# A nanobody against a HEAT repeat protein

The target was a HEAT repeat protein from Aestuariispira insulae, or possibly one domain of it.

Target sequence: MWPDGYCKPVPPVLDDANRVSMKAAALHFDQIFAGDDVASICEAILQAAGLMKDWEWVFVRVQSMLERPDPGIRIGAMKGLGHLVRENEKLDLDAAEEMVGMWLESEDLALREQCEQVKGYILEARLHHRKLGF

Starting nanobody: QVQLVESGGGLVQAGGSLRLSCAASGRGIKIYTMGWFRQAPGKERDIVAAIFWKSGKAYYADSVKGRFTISRDNAKNTVYLQMNSLKPEDTAVYYCNAKYPREGRKGPESSWGQGTQVTVSS

Predicted starting complex, target first:
Amino acid sequence: MWPDGYCKPVPPVLDDANRVSMKAAALHFDQIFAGDDVASICEAILQAAGLMKDWEWVFVRVQSMLERPDPGIRIGAMKGLGHLVRENEKLDLDAAEEMVGMWLESEDLALREQCEQVKGYILEARLHHRKLGF
Amino acid sequence: QVQLVESGGGLVQAGGSLRLSCAASGRGIKIYTMGWFRQAPGKERDIVAAIFWKSGKAYYADSVKGRFTISRDNAKNTVYLQMNSLKPEDTAVYYCNAKYPREGRKGPESSWGQGTQVTVSS
């Protein structure tokens, strides 16, 4: 939960060189991921998926979150992967598909539904690439 | 049910190298991922490296990037961890992990090795 409200802008370090801003943002996200606050962790992975240029950095954190026992964290991780699929054209779609495939048979119906949604995003991304590649 | 057999741990001087291996066996096994985790005294078990079986995509904890390399032999269902430039902070019990389909519609299941001690002296 944000004490100053949800509308607070992105940290000021993003106003400088992107390299410096990304290191500060990465440290901030990793501090949140190390904690136990489900809502904060879920919000952080979504923000990281949209902000971090290095898709592999985010991808490793998504995998780590999927290993956590809390179902809310797992669902948040899969939403983060979906965001990464939609926002990062350099993402390895085969690796993303493998990650989704691991959880398609989860006992958790909400997680399975999120997996199906991300699978759909991956299909859309593959079709977009095909249309552009004549 | 997947069974894991680990080898390769030991005592080594800082700056040295070790190679861990872990073979998976079991009836009709399908593997999603294999990898290595480690646990130092008083700490939680943390990921070191993992490899997606189908694509061969590997990923690493930040603390070992550039020093450790994970690789696989699909024919033997075996994963390897080459550990170079070892530091005292790499001292831990290293556990092999495999993720695979659970019987029924239950999501992925993990198997763990017994663990192998890696000790890096200064």
């Amino acid at each position: 939960m944000w004490p100053d409200g949800y509308c607070k802008p992105v940290p000021p370090v993003l106003d400088d060189a992107n390299r410096v801003s990304m290191k500060a943002a990465a440290l901030h996200f990793d501090q949140i991921f190390a904690g136990d606050d489900v809502a904060s962790i879920c919000e952080a992975i979504l923000q990281a998926a949209g902000l971090m240029k290095d898709w592999e950095w985010v991808f490793v954190r998504v995998q780590s979150m999927l290993e956590r026992p809390d179902p809310g964290i797992r669902i948040g991780a899969m939403k983060g992967l979906g965001h990464l699929v939609r926002e990062n054209e350099k993402l390895d779609l085969d690796a993303a598909e493998e990650m989704v495939g691991m959880w398609l048979e989860s006992e958790d119906l909400a997680l399975r539904e999120q997996c199906e949604q991300v699978k759909g995003y991956i299909l859309e991304a593959r079709l977009h690439h095909r249309k552009l590649g004549f | 049910q997947v069974q894991l057999v680990e080898s390769g741990g030991g005592l080594v001087q800082a700056g040295g190298s070790l190679r861990l291996s872990c073979a998976a066996s079991g009836r009709g096994i399908k593997i999603y991922t294999m990898g290595w985790f480690r646990q130092a005294p008083g700490k939680e078990r943390d990921i070191v490296a993992a490899i997606f079986w189908k694509s061969g995509k590997a990923y690493y904890a930040d603390s070992v990037k550039g020093r450790f390399t994970i690789s696989r032999d699909n024919a033997k269902n075996t994963v390897y961890l080459q550990m170079n430039s070892l530091k005292p902070e790499d001292t831990a019990v290293y556990y092999c992990n495999a993720k695979y389909p659970r019987e029924g519609r239950k999501g992925p299941e993990s198997s763990w090795g017994q663990g192998t001690q890696v000790t890096v002296s200064s």

The site lay mainly on two helical stretches, W55 to E67 and D94 to W103, and the adjoining loops. It combined nonpolar side chains (F59, V60, A95, M99, M102, W103) with many acidic ones (E67, D92, E98, E105, E107). Residues are numbered sequentially along each chain, without an antibody numbering scheme.

All structures, and every judgment of whether binding rose, fell or held steady, came from computation rather than measurement. Each mutant was made from, and compared with, the best design up to that point, called the working design.

## The helical face and its acidic edges

The first mutant was F52N/K99D. In the binder's CDR2, F52 had packed against target F59, A95, E98 and M99, while K99 in CDR3 had formed a salt bridge with target E67. Computed binding went down sharply, and no reliable pose emerged. Asparagine offers little surface to a nonpolar patch, and aspartate would repel E67, so either mutation could have been responsible.

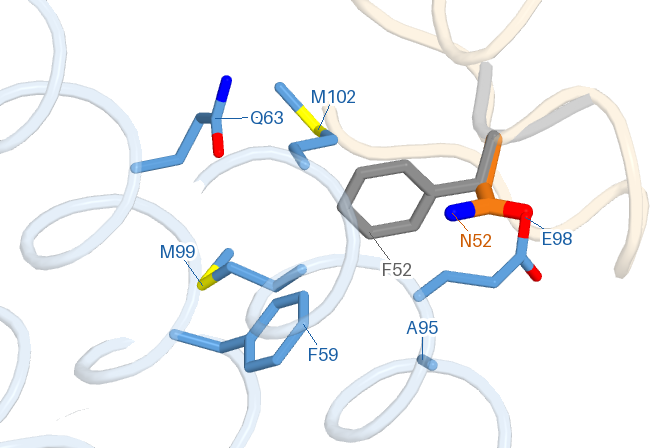
F52N overlaid on the earlier pose near target F59, A95, E98 and M99, with the old side chain gray, the new one orange and target residues blue. Only one of the repeated predictions is pictured each time, with dashes for its possible hydrogen bonds; some don't hold up in repeat predictions, and the text doesn't count them.

Y32T/S55M changed CDR1's Y32, which had rested on target M102, and CDR2's S55, which had hydrogen-bonded to target E98 through both backbone and side chain. The modelled interaction got much weaker, and the binder could not be placed with confidence. Methionine lacks serine's hydroxyl and may have been too bulky there, though its effect was not separated from that of Y32T.

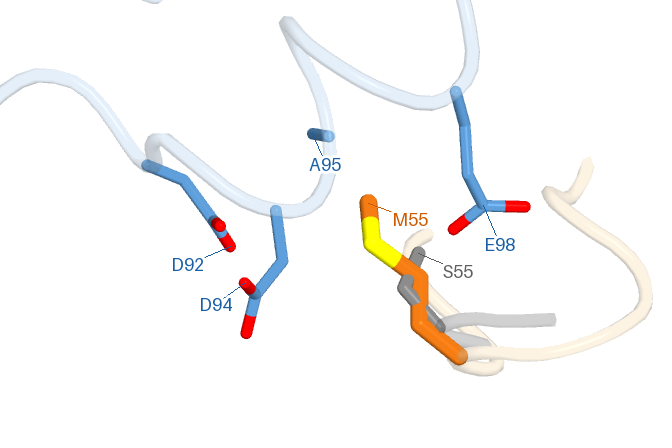
S55M superimposed on the earlier pose, with target D92, D94, A95 and E98.

K99R/K106H replaced two CDR3 lysines. K99 had paired with target E67, and K106 had paired with target E107 while hydrogen-bonding to the backbone of target E105. Computed binding went down, with no dependable pose. Arginine keeps the charge but changes its shape, and histidine is shorter and mostly neutral, so either salt bridge may have suffered.

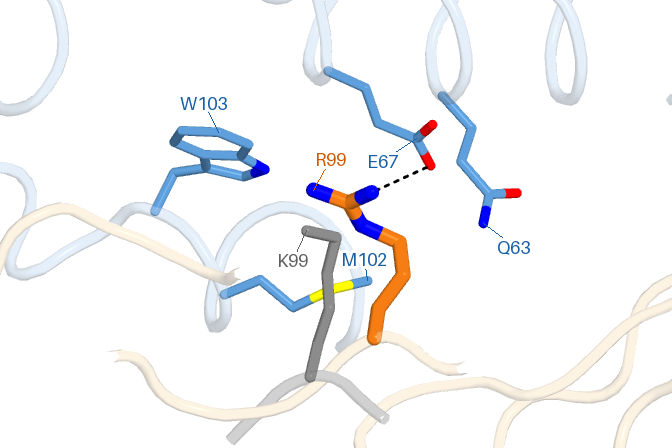
K99R among target Q63, E67, M102 and W103.

In K99L/R105E, the binder's E67 partner, K99, changed along with CDR3's R105, which had lain against target E105. The result was a far weaker modelled interaction and an uncertain placement. Removing two positive charges and adding a negative one probably suited this acidic surface poorly.

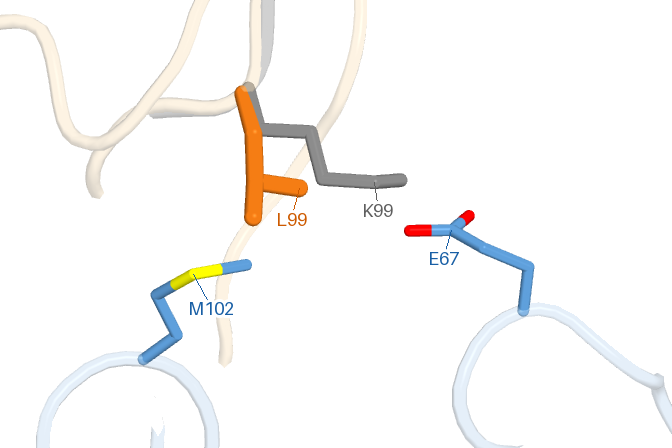
K99L laid onto the earlier pose beside target E67 and M102.

T33R/F52Y altered CDR1's T33, which had touched target M102, and F52, the binder's ring on the patch around target A95 and M99. Computed binding went up, and this mutant became the working design. R33 kept the M102 contact, formed a salt bridge with target E67 and hydrogen-bonded to target Q63. Y52 also hydrogen-bonded to Q63, while packing against it and target E98, M99 and M102. Both side chains seemed to add polar partners while still covering nonpolar surface, although the gain could not be divided between them.

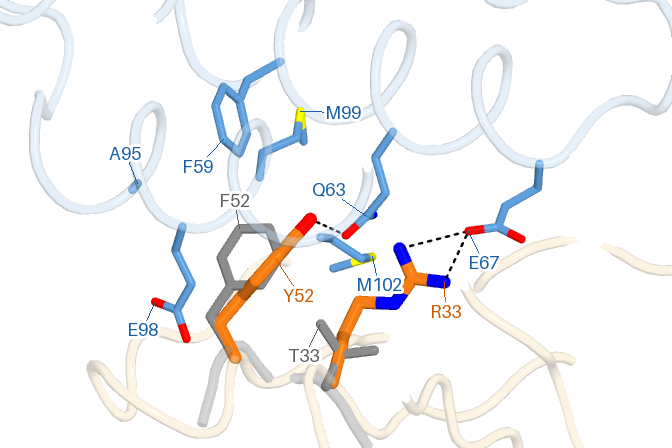
T33R and F52Y with target F59, Q63, E67, A95, E98, M99 and M102.

## Around the target's Q63 and E67

Y52W enlarged the binder's ring that had hydrogen-bonded to target Q63 and packed on E98, M99 and M102. The modelled interaction got weaker. W52 kept the packing partners but lost the hydrogen bond. Nearby, binder K57 gave up a salt bridge with target D92 and leaned on target W55. Tyrosine's hydroxyl and narrower shape apparently fitted better than a larger ring.

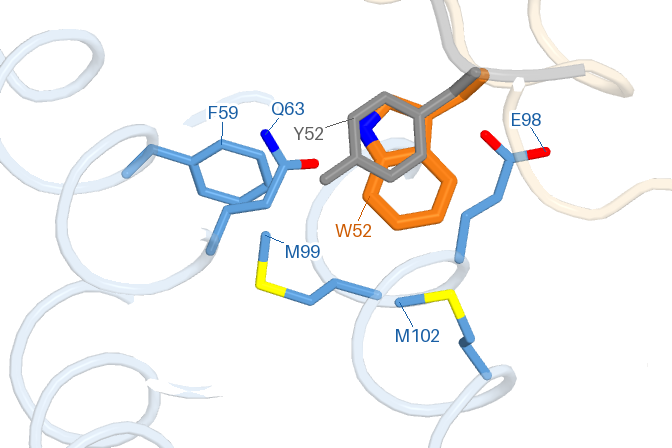
Y52W against target F59, Q63, E98, M99 and M102.

K99L/S110R changed two CDR3 residues: K99, by then paired with target E67 and packed on M102 and W103, and S110, which had only grazed E67. Down went computed binding. R110 took over the salt bridge, but L99 made only glancing contacts, and backbone hydrogen bonds from binder S55 to target E98 and binder G107 to target E105 disappeared. Supplying the charge from another position evidently did not replace all that the lysine had done.

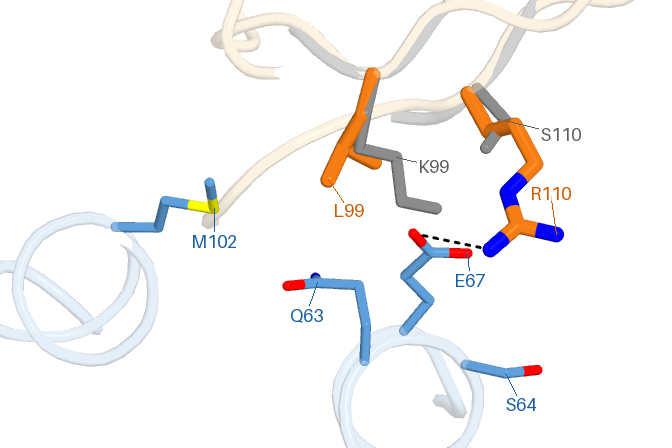
K99L and S110R near target Q63, S64, E67 and M102, with the old binder laid onto the new pose.

S110R was then made alone, changing the serine at the fringe of target E67 while leaving binder K99 in place. The modelled interaction became much weaker, and no trustworthy pose was found. Since the arginine had done less harm alongside L99, it may have crowded or repelled binder K99 and R33, which already shared E67.

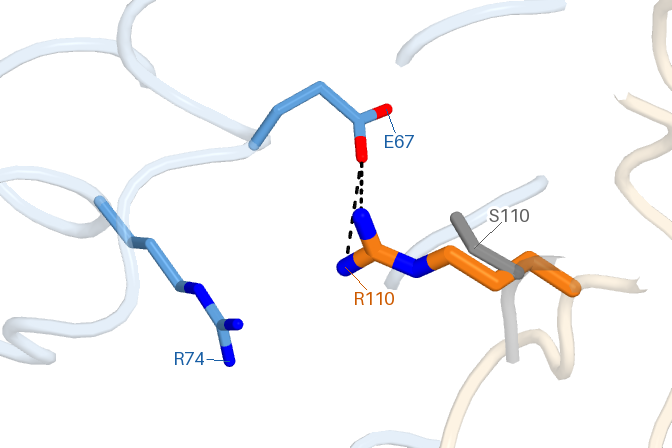
S110R with target E67 and R74.

K99N put a shorter, neutral side chain in place of the binder's lysine spanning target E67, M102 and W103. Computed binding went down. Of those partners, N99 kept only M102. Binder S110 gained a hydrogen bond to E67 and framework I47 met target V60, but these apparently could not make up for lysine's charge and reach.

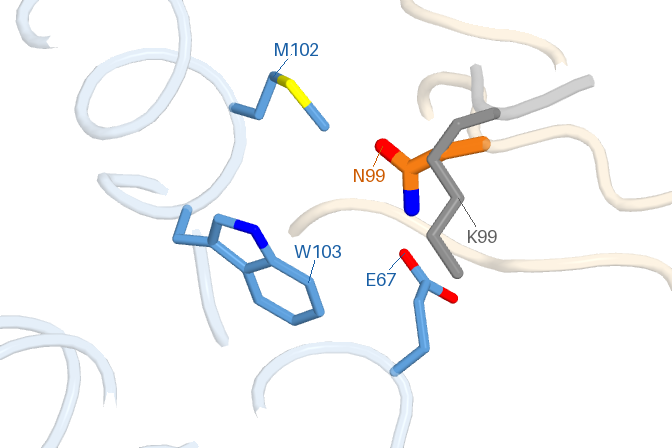
K99N beside target E67, M102 and W103.

Y32R/R33T moved the arginine one place along CDR1. Y32 had touched target M102, and R33 had engaged Q63, E67 and M102. A large drop in computed binding followed, without a credible pose. Threonine could not reproduce the salt bridge, and an arginine next door presumably pointed elsewhere. Threonine had been tolerated at 33 in the starting design, however, so R32 may have done harm of its own.

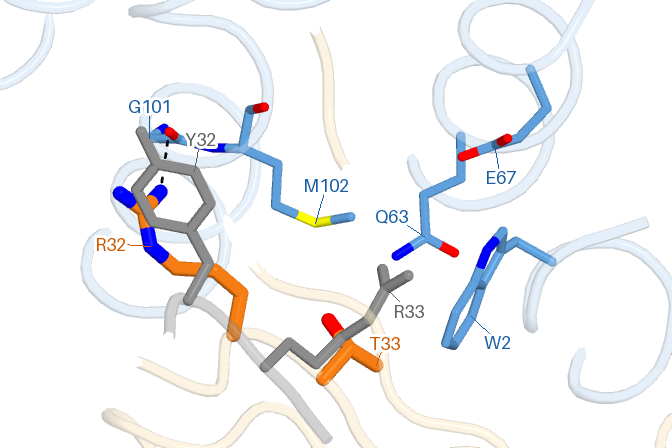
Y32R and R33T with target W2, Q63, E67, G101 and M102.

R33H changed only the binder's arginine that reached target Q63, E67 and M102. This made the modelled interaction weaker. H33 still packed on M102 but made neither polar contact. Binder Y52 stopped packing on Q63, and binder Y59 shifted from target W55 to Q63. Histidine was probably too short and too weakly charged to stand in for arginine.

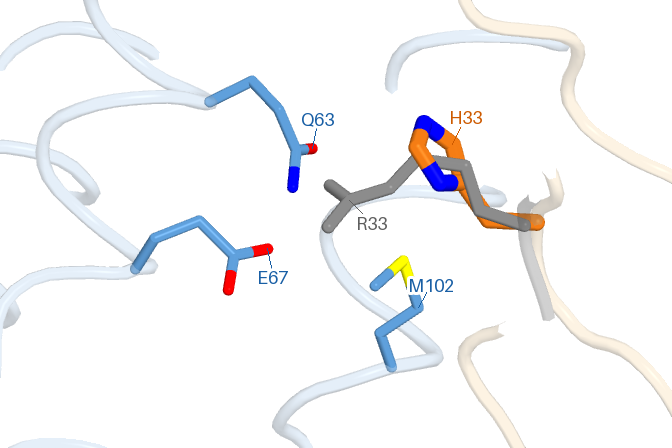
R33H next to target Q63, E67 and M102.

## The CDR loops along the target's D92 to E107

Y52D/R105Y replaced the binder's tyrosine on target Q63, E98, M99 and M102, together with its arginine beside target E105. Computed binding went down steeply, leaving the pose unresolved. Aspartate would strip away the ring's packing and bring a negative charge near E98, while R105Y removed a positive charge from an acidic neighborhood. Either could explain the loss.

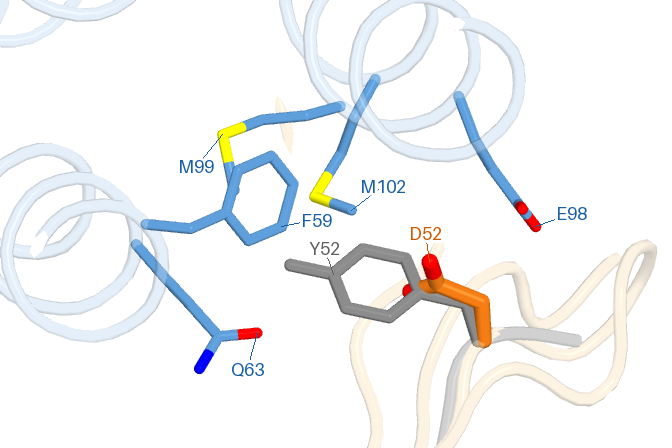
Y52D overlaid on the earlier pose, with target F59, Q63, E98, M99 and M102.

W53K/S55N changed two CDR2 residues that had hydrogen-bonded to target E98, W53 through its backbone and S55 through its side chain as well. The modelled interaction was far weaker, with no convincing placement. Lysine might seem a natural partner for E98, but these bonds relied largely on backbone position, which either mutation could have disturbed.

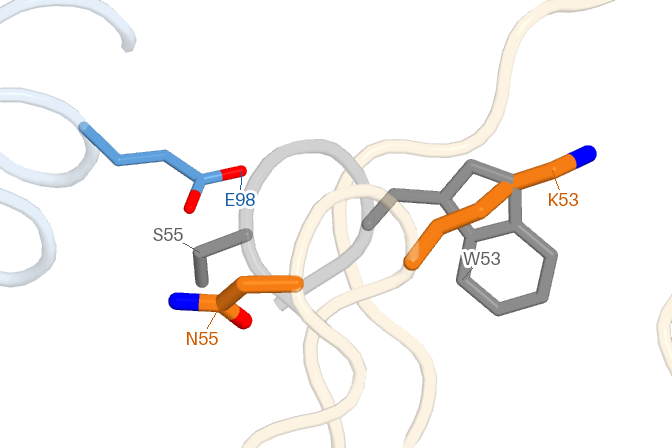
W53K and S55N near target E98.

R33D/R105Q replaced two binder arginines, the first bound to target Q63, E67 and M102 and the second lying on target E105. Computed binding went down a long way, and the complex could not be modelled reliably. Repulsion between D33 and E67 was a plausible cause, though R105Q may have contributed.

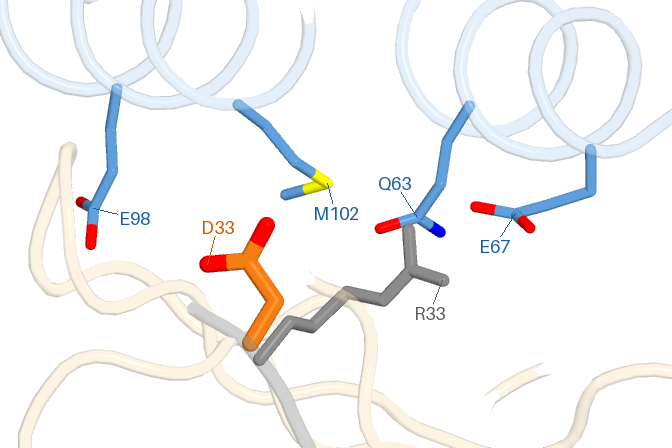
R33D superimposed on the earlier pose among target Q63, E67, E98 and M102.

R33H/W53K combined mutations at the binder's arginine on target Q63, E67 and M102 and its tryptophan whose backbone bonded to target E98. The modelled interaction got much weaker, and no pose was well supported. Because R33H alone had cost less, W53K appeared to add damage, at least in this pairing. The contacts did not show why.

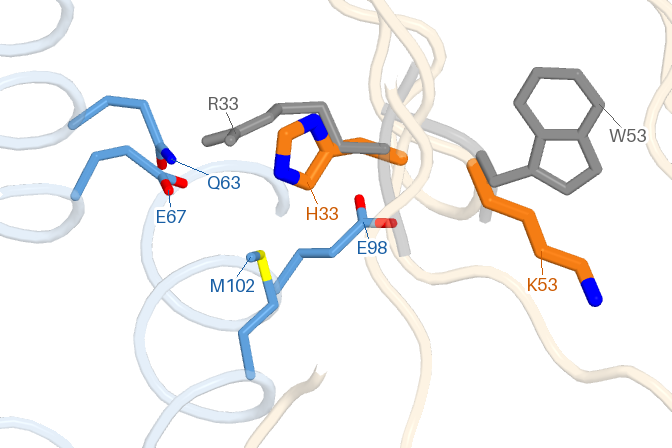
R33H and W53K with target Q63, E67, E98 and M102.

W53S/K57S placed two serines in CDR2, where W53 had made its backbone bond to target E98 and K57 had formed a salt bridge with target D92. The modelled interaction got stronger, making this the working design. S53 kept the backbone bond, and S57 hydrogen-bonded to D92. Binder S55 now packed on target D94, while binder Y59 gained a hydrogen bond to D92 and packing on target A95. Smaller side chains may have let the loop settle closer, although neither mutation was tested alone.

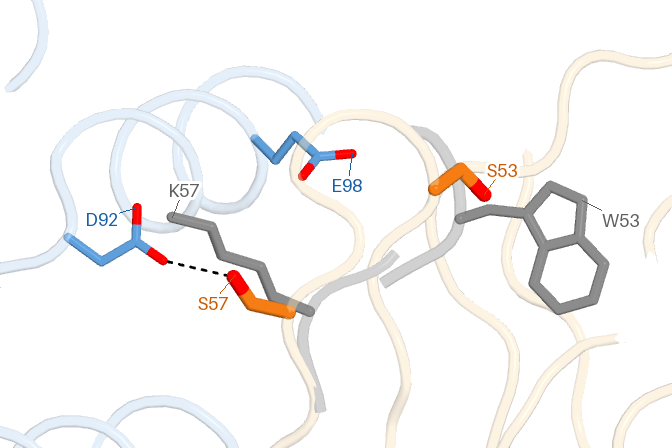
W53S and K57S with target D92 and E98.

Y32S shrank the CDR1 residue resting on target M102. Computed binding went up, and the mutation was kept. S32 still touched M102, and binder P101 gained contact with it as binder Y52 lost it. In CDR3, G104 and R105 gained backbone hydrogen bonds to target E105. Removing the ring perhaps gave CDR3 room to settle. The similarly small threonine had been tried only with S55M, so its poor showing did not rule this out.

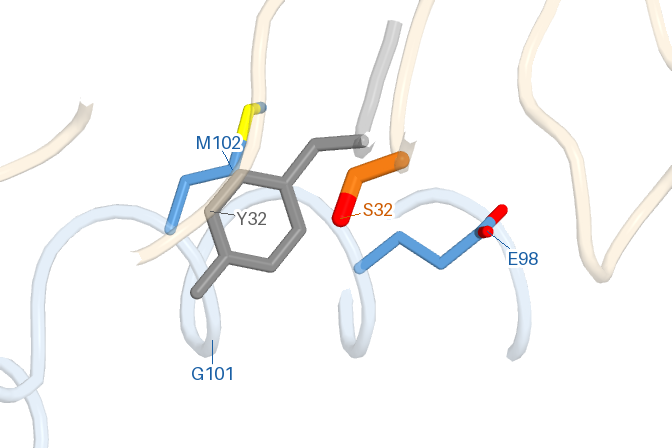
Y32S beside target E98, G101 and M102.

## What this target wants from a binder

The best design overall carried Y32S/T33R/F52Y/W53S/K57S. Its modelled interaction was far stronger than that of the starting nanobody, and its interface was predicted with confidence.

Final nanobody: QVQLVESGGGLVQAGGSLRLSCAASGRGIKISRMGWFRQAPGKERDIVAAIYSKSGSAYYADSVKGRFTISRDNAKNTVYLQMNSLKPEDTAVYYCNAKYPREGRKGPESSWGQGTQVTVSS

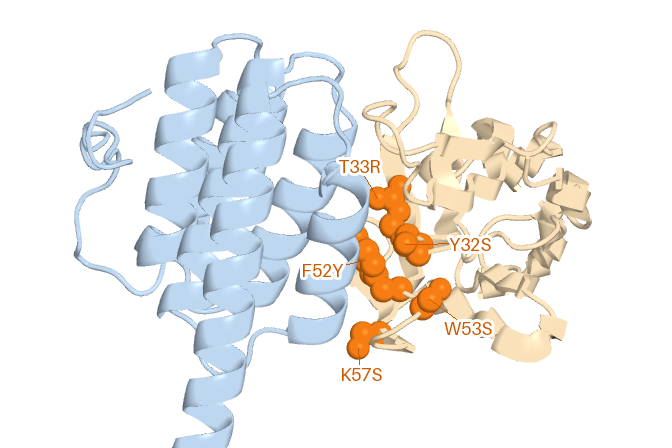
The whole final complex, with the target pale blue, the binder pale orange and side chains that differ from the start as orange spheres.

The predictions favored long, positive side chains facing target E67, namely arginine at binder position 33 and lysine at 99, both also packing on target M102. At binder 52 they favored tyrosine, which covered target F59 and A95 and hydrogen-bonded to Q63. Binder Y59 extended that packing toward target W55 and V60, though it was never varied.

Elsewhere, the predictions favored small side chains and backbone hydrogen bonds. Serine suited binder position 32 and, as a pair, 53 and 57. The backbone of binder 53 to 55 held target E98, and that of binder 104 to 107 held target E105. Binder S55, R105 and K106 were retained, but had been changed only in double mutants.

The predictions argued against acidic replacements facing this acidic site, histidine at binder 33, asparagine at 99, tryptophan at 52 and lysine at 53. They also disfavored an extra arginine at 110, suggesting that positive charge helped only where it had room to reach a partner.